# Design review: an antibody Fv against ribosomal protein bS16

The target was bS16, a protein of the small ribosomal subunit, from the Terrabacteria group.

Target sequence: MAVRIRLKRFGAKKQPSYRFVVADSREARNGKYIEALGYYNPMTEPATIVVDAEKTREWIKNGALPTESVRMLLVRAGIWDQVKGGRREGSPAKAAEMAAPNATATEAGRPPEA

Starting Fv: VH: QVQLQESGPGLVKPSETLSLTCTVSGGSISSGNFGLGWIRQPPGKGLEWIGSIFVGVFTDYNPSLKSRVTISVDTSKNQFSLKMNSMTAADTAVYYCARELTEPVNPFGVLFTGAFDYWGQGTLVTVSS VL: QSALTQPPSVSGAPGQRVAISCTGSSANIGGGSYVHWYQQLPRTAPKLLIYGNNKRPSGVPDRFSGSQSGTSASLVITGLQPEDEADYFCQSRDSSLSALVFGTGTKVTVL

The two are predicted to dock like this:
Amino acid sequence: MAVRIRLKRFGAKKQPSYRFVVADSREARNGKYIEALGYYNPMTEPATIVVDAEKTREWIKNGALPTESVRMLLVRAGIWDQVKGGRREGSPAKAAEMAAPNATATEAGRPPEA
Amino acid sequence: QVQLQESGPGLVKPSETLSLTCTVSGGSISSGNFGLGWIRQPPGKGLEWIGSIFVGVFTDYNPSLKSRVTISVDTSKNQFSLKMNSMTAADTAVYYCARELTEPVNPFGVLFTGAFDYWGQGTLVTVSS
Amino acid sequence: QSALTQPPSVSGAPGQRVAISCTGSSANIGGGSYVHWYQQLPRTAPKLLIYGNNKRPSGVPDRFSGSQSGTSASLVITGLQPEDEADYFCQSRDSSLSALVFGTGTKVTVL
């Protein structure tokens, strides 16, 4: 079982916002997720990227695989160097263990849509 | 400047549900990047993190407490709530709400630091028969 | 059994240097998790002193400094003053517990 760090779309049509989420690779791209790690709002000026770097690093250290889109956004936010240092020690089996039901994050109250 | 104030009952009976509110003044919790944690401290003892909520993003719980804790937000009232079911004497503590410090990295990126820079005064909750 | 252990107390005379250790493990400090430090005066809420191992928020005197090495962190108070008499707590993230954790606390006494 592979665990990915992906973008999950939220927000209204033509008013997109995204969450950085940890998900089983077998889940649909906008399907269920295990945990949220932050958000990306392309609609602000400048665009806003907010990340929990320690949780992200922990997931990568334990084998979660960021998509290329996630990696590029973390580089843009200046956060990639902090989080990438864990990936050499992680494994897919450990990330799957962290994905156990008791670790599932719940979505917080949504911000008002513009 | 942002200020936080806890409110709720000071006494809860065993097996009942604790309900606390954290009211934020001096700033809007819906303006983005607002993280709030709930932390408790038994009298004369150390601090225990209960959970955090990041408005519009996610809620994160201490796994040791997750089965009986709910953290929520009401942005129209500028308030956060903590509910904790099945209270026991071991849950007697001062309960704090606290804002998570964010750190801008560059014009695009902001980090949640995991540190708490503004704290409420705390409210003592006693669980007693 | 706490994930972050501190000495129960330290003491010093005014003007002296004291150091407070925060001993962790590979699951927290040794795994690269940042350490934060709080001062708690009697009957008050904690106040953030140091975040991100060694950064001071605005308003915290430069006689407070933090460092991290291996599985441990240290808070140093130089030029100890009577108002520094308080409890001090470290905080970090523990990957085994999947939680933010606070240290056991250290009482600083000014002689």
């Amino acid at each position: 079982m592979a665990v990915r760090i992906r973008l999950k779309r939220f927000g209204a049509k033509k008013q997109p916002s995204y969450r950085f989420v940890v998900a089983d690779s077998r889940e649909a791209r906008n399907g269920k997720y295990i945990e949220a790690l932050g958000y990306y709002n392309p609609m602000t000026e400048p665009a806003t990227i907010v990340v929990d770097a320690e949780k992200t690093r922990e997931w990568i250290k334990n084998g979660a695989l960021p998509t290329e889109s996630v990696r590029m956004l973390l580089v843009r936010a200046g956060i990639w160097d902090q989080v990438k240092g864990g990936r050499r020690e992680g494994s897919p089996a450990k990330a799957a263990e962290m994905a156990a039901p008791n670790a599932t994050a719940t979505e917080a109250g949504r911000p008002p849509e513009a | 400047q942002v200020q936080l104030q806890e409110s709720g009952p000071g006494l809860v009976k065993p097996s009942e549900t604790l309900s606390l509110t954290c009211t934020v003044s001096g700033g809007s919790i819906s303006s983005g990047n607002f993280g709030l944690g709930w932390i408790r401290q038994p009298p004369g003892k150390g601090l225990e993190w209960i959970g955090s909520i990041f408005v519009g993003v996610f809620t994160d719980y201490n796994p040791s407490l997750k089965s009986r804790v709910t953290i929520s937000v009401d942005t129209s009232k500028n308030q956060f709530s903590l509910k904790m079911n099945s209270m026991t004497a071991a849950d007697t503590a001062v309960y704090y709400c606290a804002r998570e410090l964010t750190e801008p990295v560059n014009p695009f990126g902001v980090l949640f630091t995991g540190a708490f820079d503004y704290w409420g005064q705390g409210t003592l909750v006693t669980v007693s028969s | 059994q706490s994930a972050l252990t501190q000495p129960p107390s330290v003491s010093g005379a005014p003007g002296q240097r004291v150091a407070i250790s925060c001993t962790g493990s590979s699951a927290n400090i040794g795994g690269g998790s940042y350490v934060h430090w709080y001062q708690q005066l009697p009957r008050t809420a904690p106040k953030l002193l140091i975040y991100g191992n060694n950064k001071r928020p605005s308003g915290v005197p430069d006689r407070f400094s933090g460092s991290q090495s291996g599985t441990s962190a240290s808070l140093v108070i130089t030029g100890l003053q009577p108002e520094d008499e308080a409890d001090y707590f470290c905080q970090s993230r523990d990957s085994s517990l999947s939680a933010l954790v606070f240290g056991t606390g250290t009482k600083v006494t000014v002689l």

The site comprised target strand T48–V51, neighbouring strand A36–Y39, and helical patches around E54 and A77. Numbering is sequential along each chain; binder residues are marked heavy or light, and unmarked residues are the target's. All structures and outcomes here were computed, not measured.

## Heavy CDR3 and its surroundings

The first design combined heavy V105Y, heavy L111I and light G32H. The old residues had, respectively, rested on G78, packed against I79, and grazed E54 and R57. With these replacements, the predicted hold loosened greatly, and the starting Fv remained the incumbent, or best so far. No reliable pose emerged to explain why.

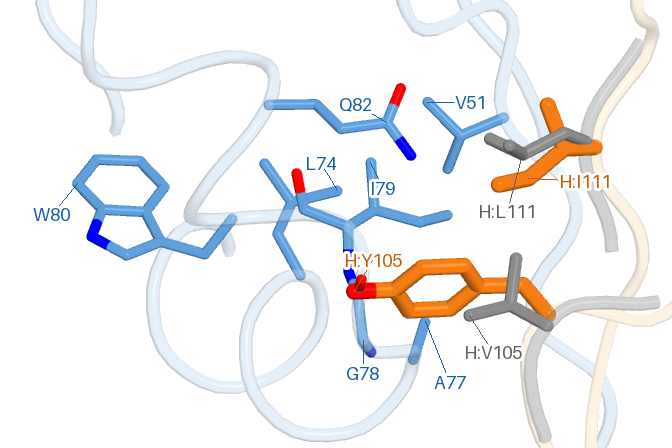
Heavy V105Y and L111I overlaid on the earlier pose near G78 and I79, with old side chains gray, new ones orange and target residues blue. Only one of the repeated predictions is pictured each time, with dashes for its possible hydrogen bonds; the description keeps to bonds found in a majority of the models.

Next came heavy V55D, heavy L111M and light S95Y. The valine had lacked steady contact, the leucine had met I79, and the serine E58. The modelled grip was far looser than before. The complex could not be placed confidently, leaving the cause unresolved.

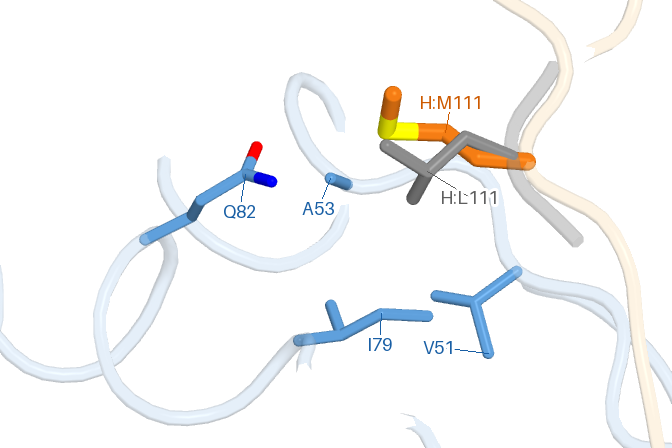
Heavy L111M overlaid near V51, A53 and I79.

Heavy G109K and V110P replaced a glycine that had brushed I49 and A77, and a valine that had packed against V50 while forming backbone hydrogen bonds with I49 and V51. Introducing them sharply decreased predicted affinity. There was no dependable pose, but proline lacks an amide hydrogen and plausibly broke that strand-like pairing.

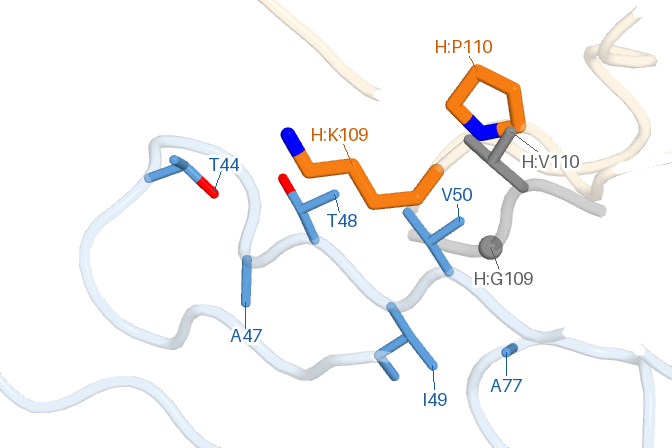
Heavy V110P and G109K overlaid near T48, I49 and V50.

Heavy F54Y changed a residue without steady contact, while heavy G109E changed the glycine beside I49 and A77. Were the binder to adopt both, the expected result would be a large loss of binding. The pose was uncertain; glutamate may have fitted poorly so near the strand.

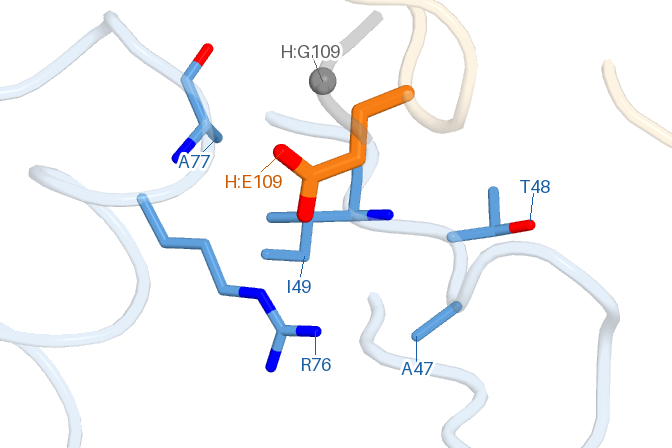
Heavy G109E overlaid near I49, R76 and A77.

Heavy Y61H, at a position lacking stable contact, accompanied light G31P, where glycine had skimmed R57 and K61. The computed hold was essentially unchanged, and the incumbent stayed. The proline's backbone hydrogen-bonded to R57, apparently for little net benefit.

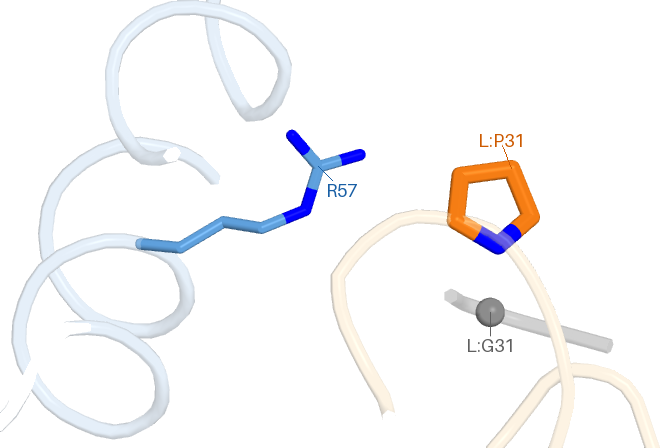
Light G31P beside R57, with the old binder overlaid on the new pose.

Heavy P107A and V110P removed a proline grazing P46 and A47 and installed one where valine had paired with I49 and V51. This design's predicted grip was much looser. No credible pose resulted, again consistent with proline interrupting the backbone pairing.

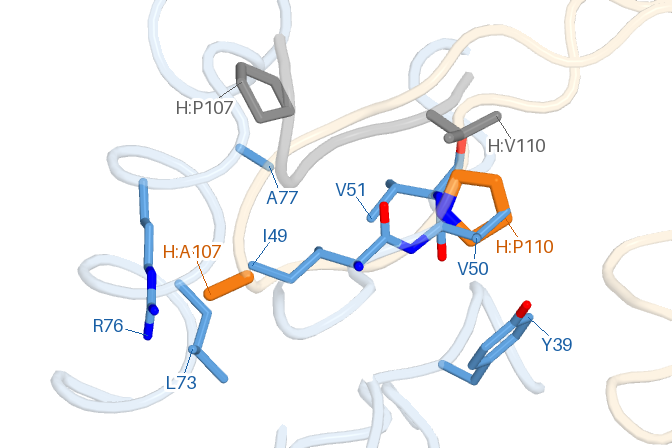
Heavy V110P and P107A overlaid near I49, V50 and R76.

Heavy P107G and G109S altered residues that had only brushed P46 and A47, and I49 and A77, respectively. Introducing them decreased modelled affinity. In a shifted pose, serine made backbone hydrogen bonds with A47 and I49, but heavy N106 lost its bond to A77 and heavy V105 moved from G78 to A77. The rearrangement may have cost more than it returned.

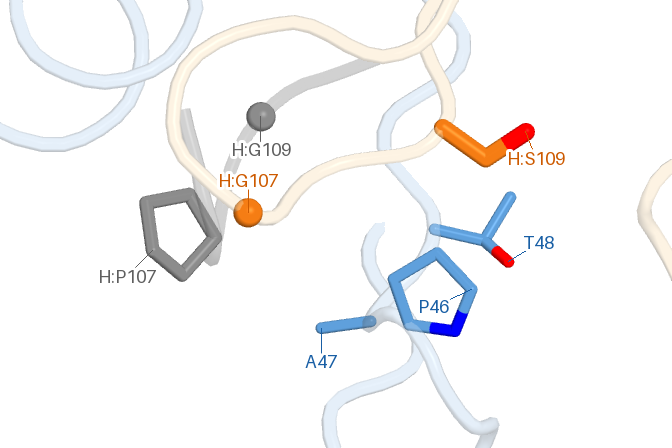
Heavy G109S and P107G near P46, A47 and T48, with the old binder overlaid.

## The central strand and its flanks

Heavy N33P and V110F replaced residues that had both packed against V50; the asparagine had also hydrogen-bonded to Y39, and the valine backbone to I49 and V51. The predicted result of adopting them was a large improvement in binding, and this design became the incumbent.

The pose shifted, with proline still against V50. Phenylalanine kept the backbone pairing and covered T48 as well as V50, while heavy F112 gained packing on V51. Broader nonpolar coverage probably outweighed the lost Y39 bond, though neither replacement was tested alone.

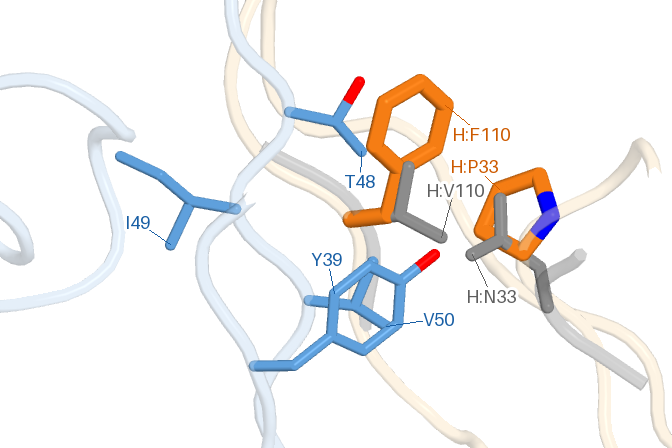
Heavy V110F and N33P with Y39, T48 and V50.

On that background came heavy G109P and light G32Q. The heavy glycine had grazed I49, A77 and I79; the light glycine's backbone had bonded to R57. The computed hold loosened severely. No trustworthy pose was found, but either position may depend on glycine's small size or backbone freedom.

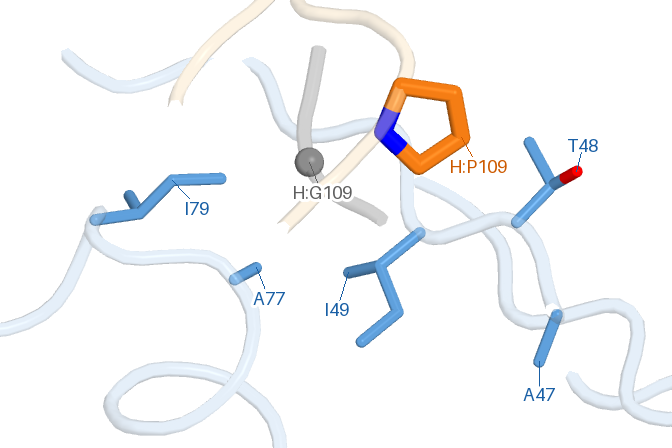
Heavy G109P overlaid near I49, A77 and I79.

Heavy Y61W, F108Y and L111F changed, in turn, a residue without steady contact, a ring against P46 and R76, and the leucine on I79. The predicted grip was looser than the incumbent's. Tryptophan stayed unengaged and tyrosine preserved the old contacts, but the new phenylalanine met V51 and A53 instead of I79. Heavy F112 lost packing on V51 and D52, suggesting crowding between adjacent rings.

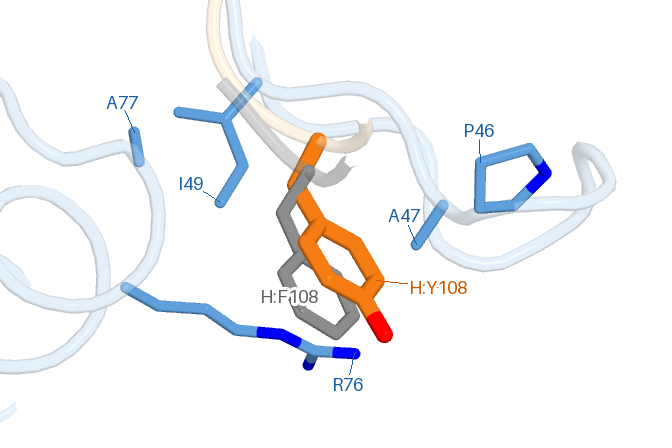
Heavy F108Y with P46, I49 and R76.

## The helical patches and the rim

Heavy Y61H and L111A were joined by light Y34R. The heavy tyrosine had lacked steady contact, the leucine had met I79, and the light tyrosine had engaged E54 through packing and a backbone hydrogen bond. Introducing these left predicted affinity about unchanged, and none was kept. Arginine retained the E54 contacts, alanine only skimmed I79, and light G31 gained a bond to R57. The leucine's packing thus seemed dispensable in this combination.

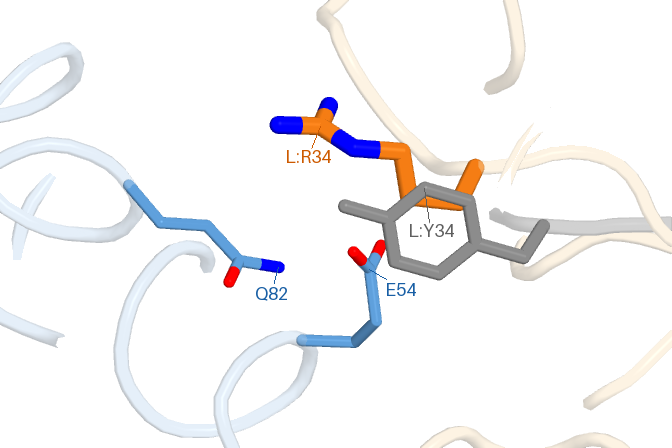
Light Y34R with E54 and Q82.

Heavy Y61M and V105E replaced the same unengaged tyrosine and the valine resting on G78. Were the binder to take them on, a large loss of binding would be expected. Glutamate hydrogen-bonded to Q82, but the pose moved and heavy F112 lost its V51 packing. The new bond perhaps failed to repay the cost of desolvating a charge.

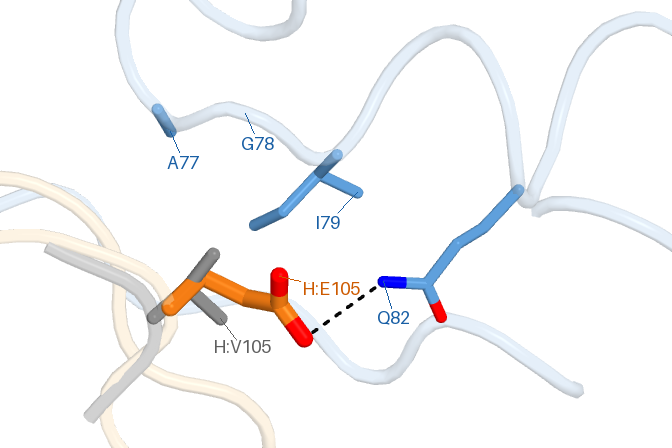
Heavy V105E with G78 and Q82.

Heavy F58S removed a ring lying against A36 and L37, while light S33Y enlarged a residue that had scarcely reached E54. With both, the modelled hold tightened, giving a new incumbent.

Serine only grazed A36, whereas tyrosine packed against E54 and E58 and hydrogen-bonded to E58. As the pose shifted, light R93 traded its E58 salt bridge for bridges to D52 and E54, while approaching the like charge of K55. Better engagement of this acidic patch probably outweighed the lost packing, although the replacements were not separated.

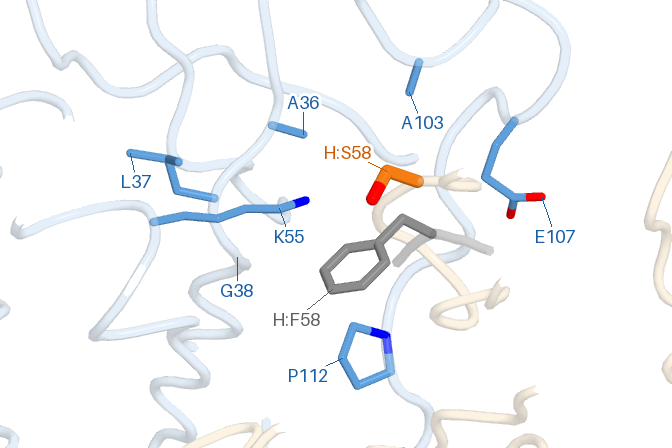
Heavy F58S with A36, L37 and G38.

Heavy V55D and G56W followed. The valine had made no lasting contact, and the glycine had brushed target R19, G109 and R110. The predicted grip was far looser than before. Aspartate barely reached R19, tryptophan found no steady partner, and heavy V57 lost its packing on G38 and Y39. Added bulk or charge may have displaced heavy CDR2.

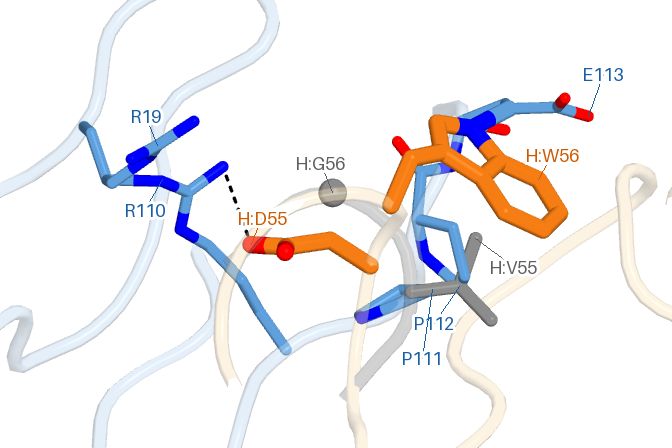
Heavy G56W and V55D near target R19 and R110, with the old binder overlaid.

Heavy V57I and light G31A slightly enlarged a valine against G38 and Y39 and a glycine grazing K61. Introducing them left computed affinity much the same, so the incumbent stood. Isoleucine kept the packing and added a backbone bond to R19, alanine brushed R57, and light Y33 lost its E58 packing. These changes may have cancelled out.

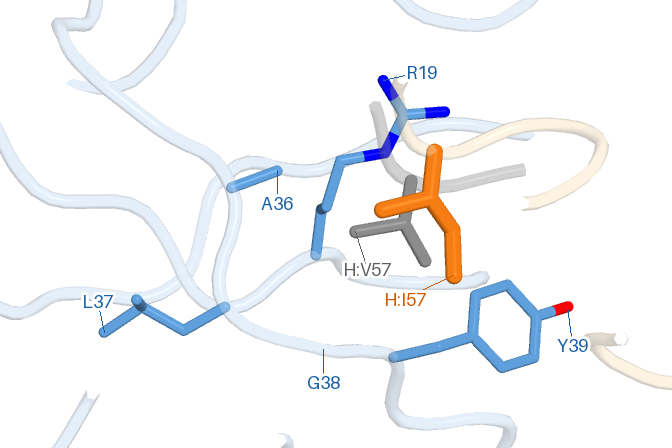
Heavy V57I with R19, G38 and Y39.

Heavy F34D, P107E and F108Y replaced a residue without steady contact, the proline skimming P46 and A47, and the ring on P46 and R76. The predicted result of taking them on was improved binding, and they were kept. Aspartate remained unengaged, glutamate touched as lightly as proline had, and tyrosine retained the packing and I49 backbone bond. Light Y33 lost its E58 packing, and the contacts did not explain the gain.

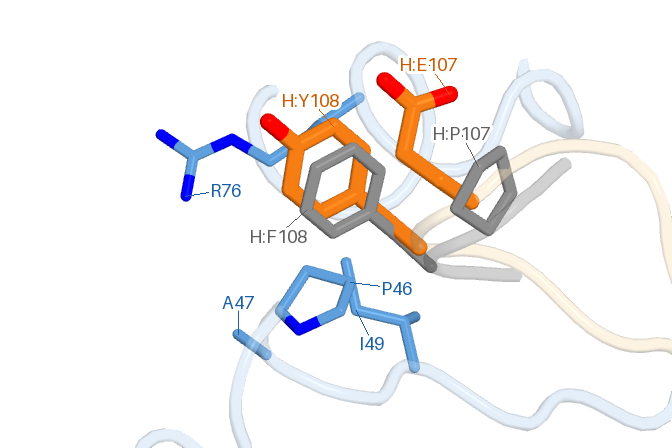
Heavy F108Y and P107E with P46, A47 and R76.

## The whole interface

That design was the best overall, predicted to bind far better than the start. It carried heavy N33P, F34D, F58S, P107E, F108Y and V110F, plus light S33Y.

Final Fv: VH: QVQLQESGPGLVKPSETLSLTCTVSGGSISSGPDGLGWIRQPPGKGLEWIGSIFVGVSTDYNPSLKSRVTISVDTSKNQFSLKMNSMTAADTAVYYCARELTEPVNEYGFLFTGAFDYWGQGTLVTVSS VL: QSALTQPPSVSGAPGQRVAISCTGSSANIGGGYYVHWYQQLPRTAPKLLIYGNNKRPSGVPDRFSGSQSGTSASLVITGLQPEDEADYFCQSRDSSLSALVFGTGTKVTVL

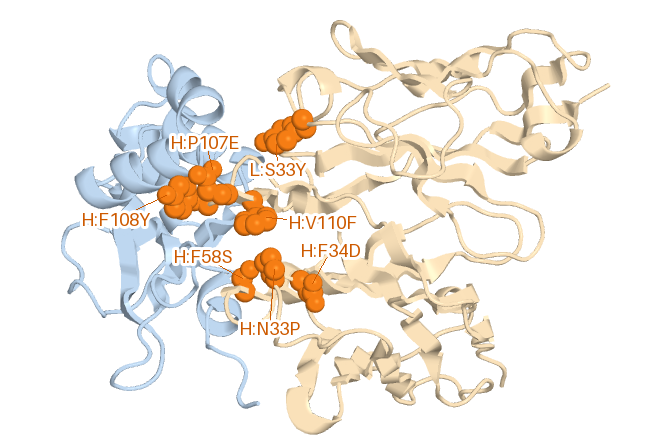
The final complex, with the target pale blue, the binder pale orange and changed side chains as orange spheres.

The predictions favored a heavy CDR3 whose backbone paired with I49 and V51 through positions 108, 110 and 112, with aromatic side chains there covering P46, R76 and the stretch from T48 to D52. Compact nonpolar residues supported it: heavy P33 on Y39 and V50, heavy V57 on G38 and Y39, and heavy V105 on G78. At the acidic patch, they favored light Y33 for packing and hydrogen bonding and light R93 for salt bridges, while light 34 accepted tyrosine or arginine.

They disfavored designs with proline at heavy 110, aspartate at heavy 55, tyrosine or glutamate at heavy 105, or replacements for the glycines at heavy 56, heavy 109 and light 32. Every replacement came with others, so these cautions were firmest where they recurred. An added hydrogen bond was no assurance of better predicted binding when existing packing was disturbed.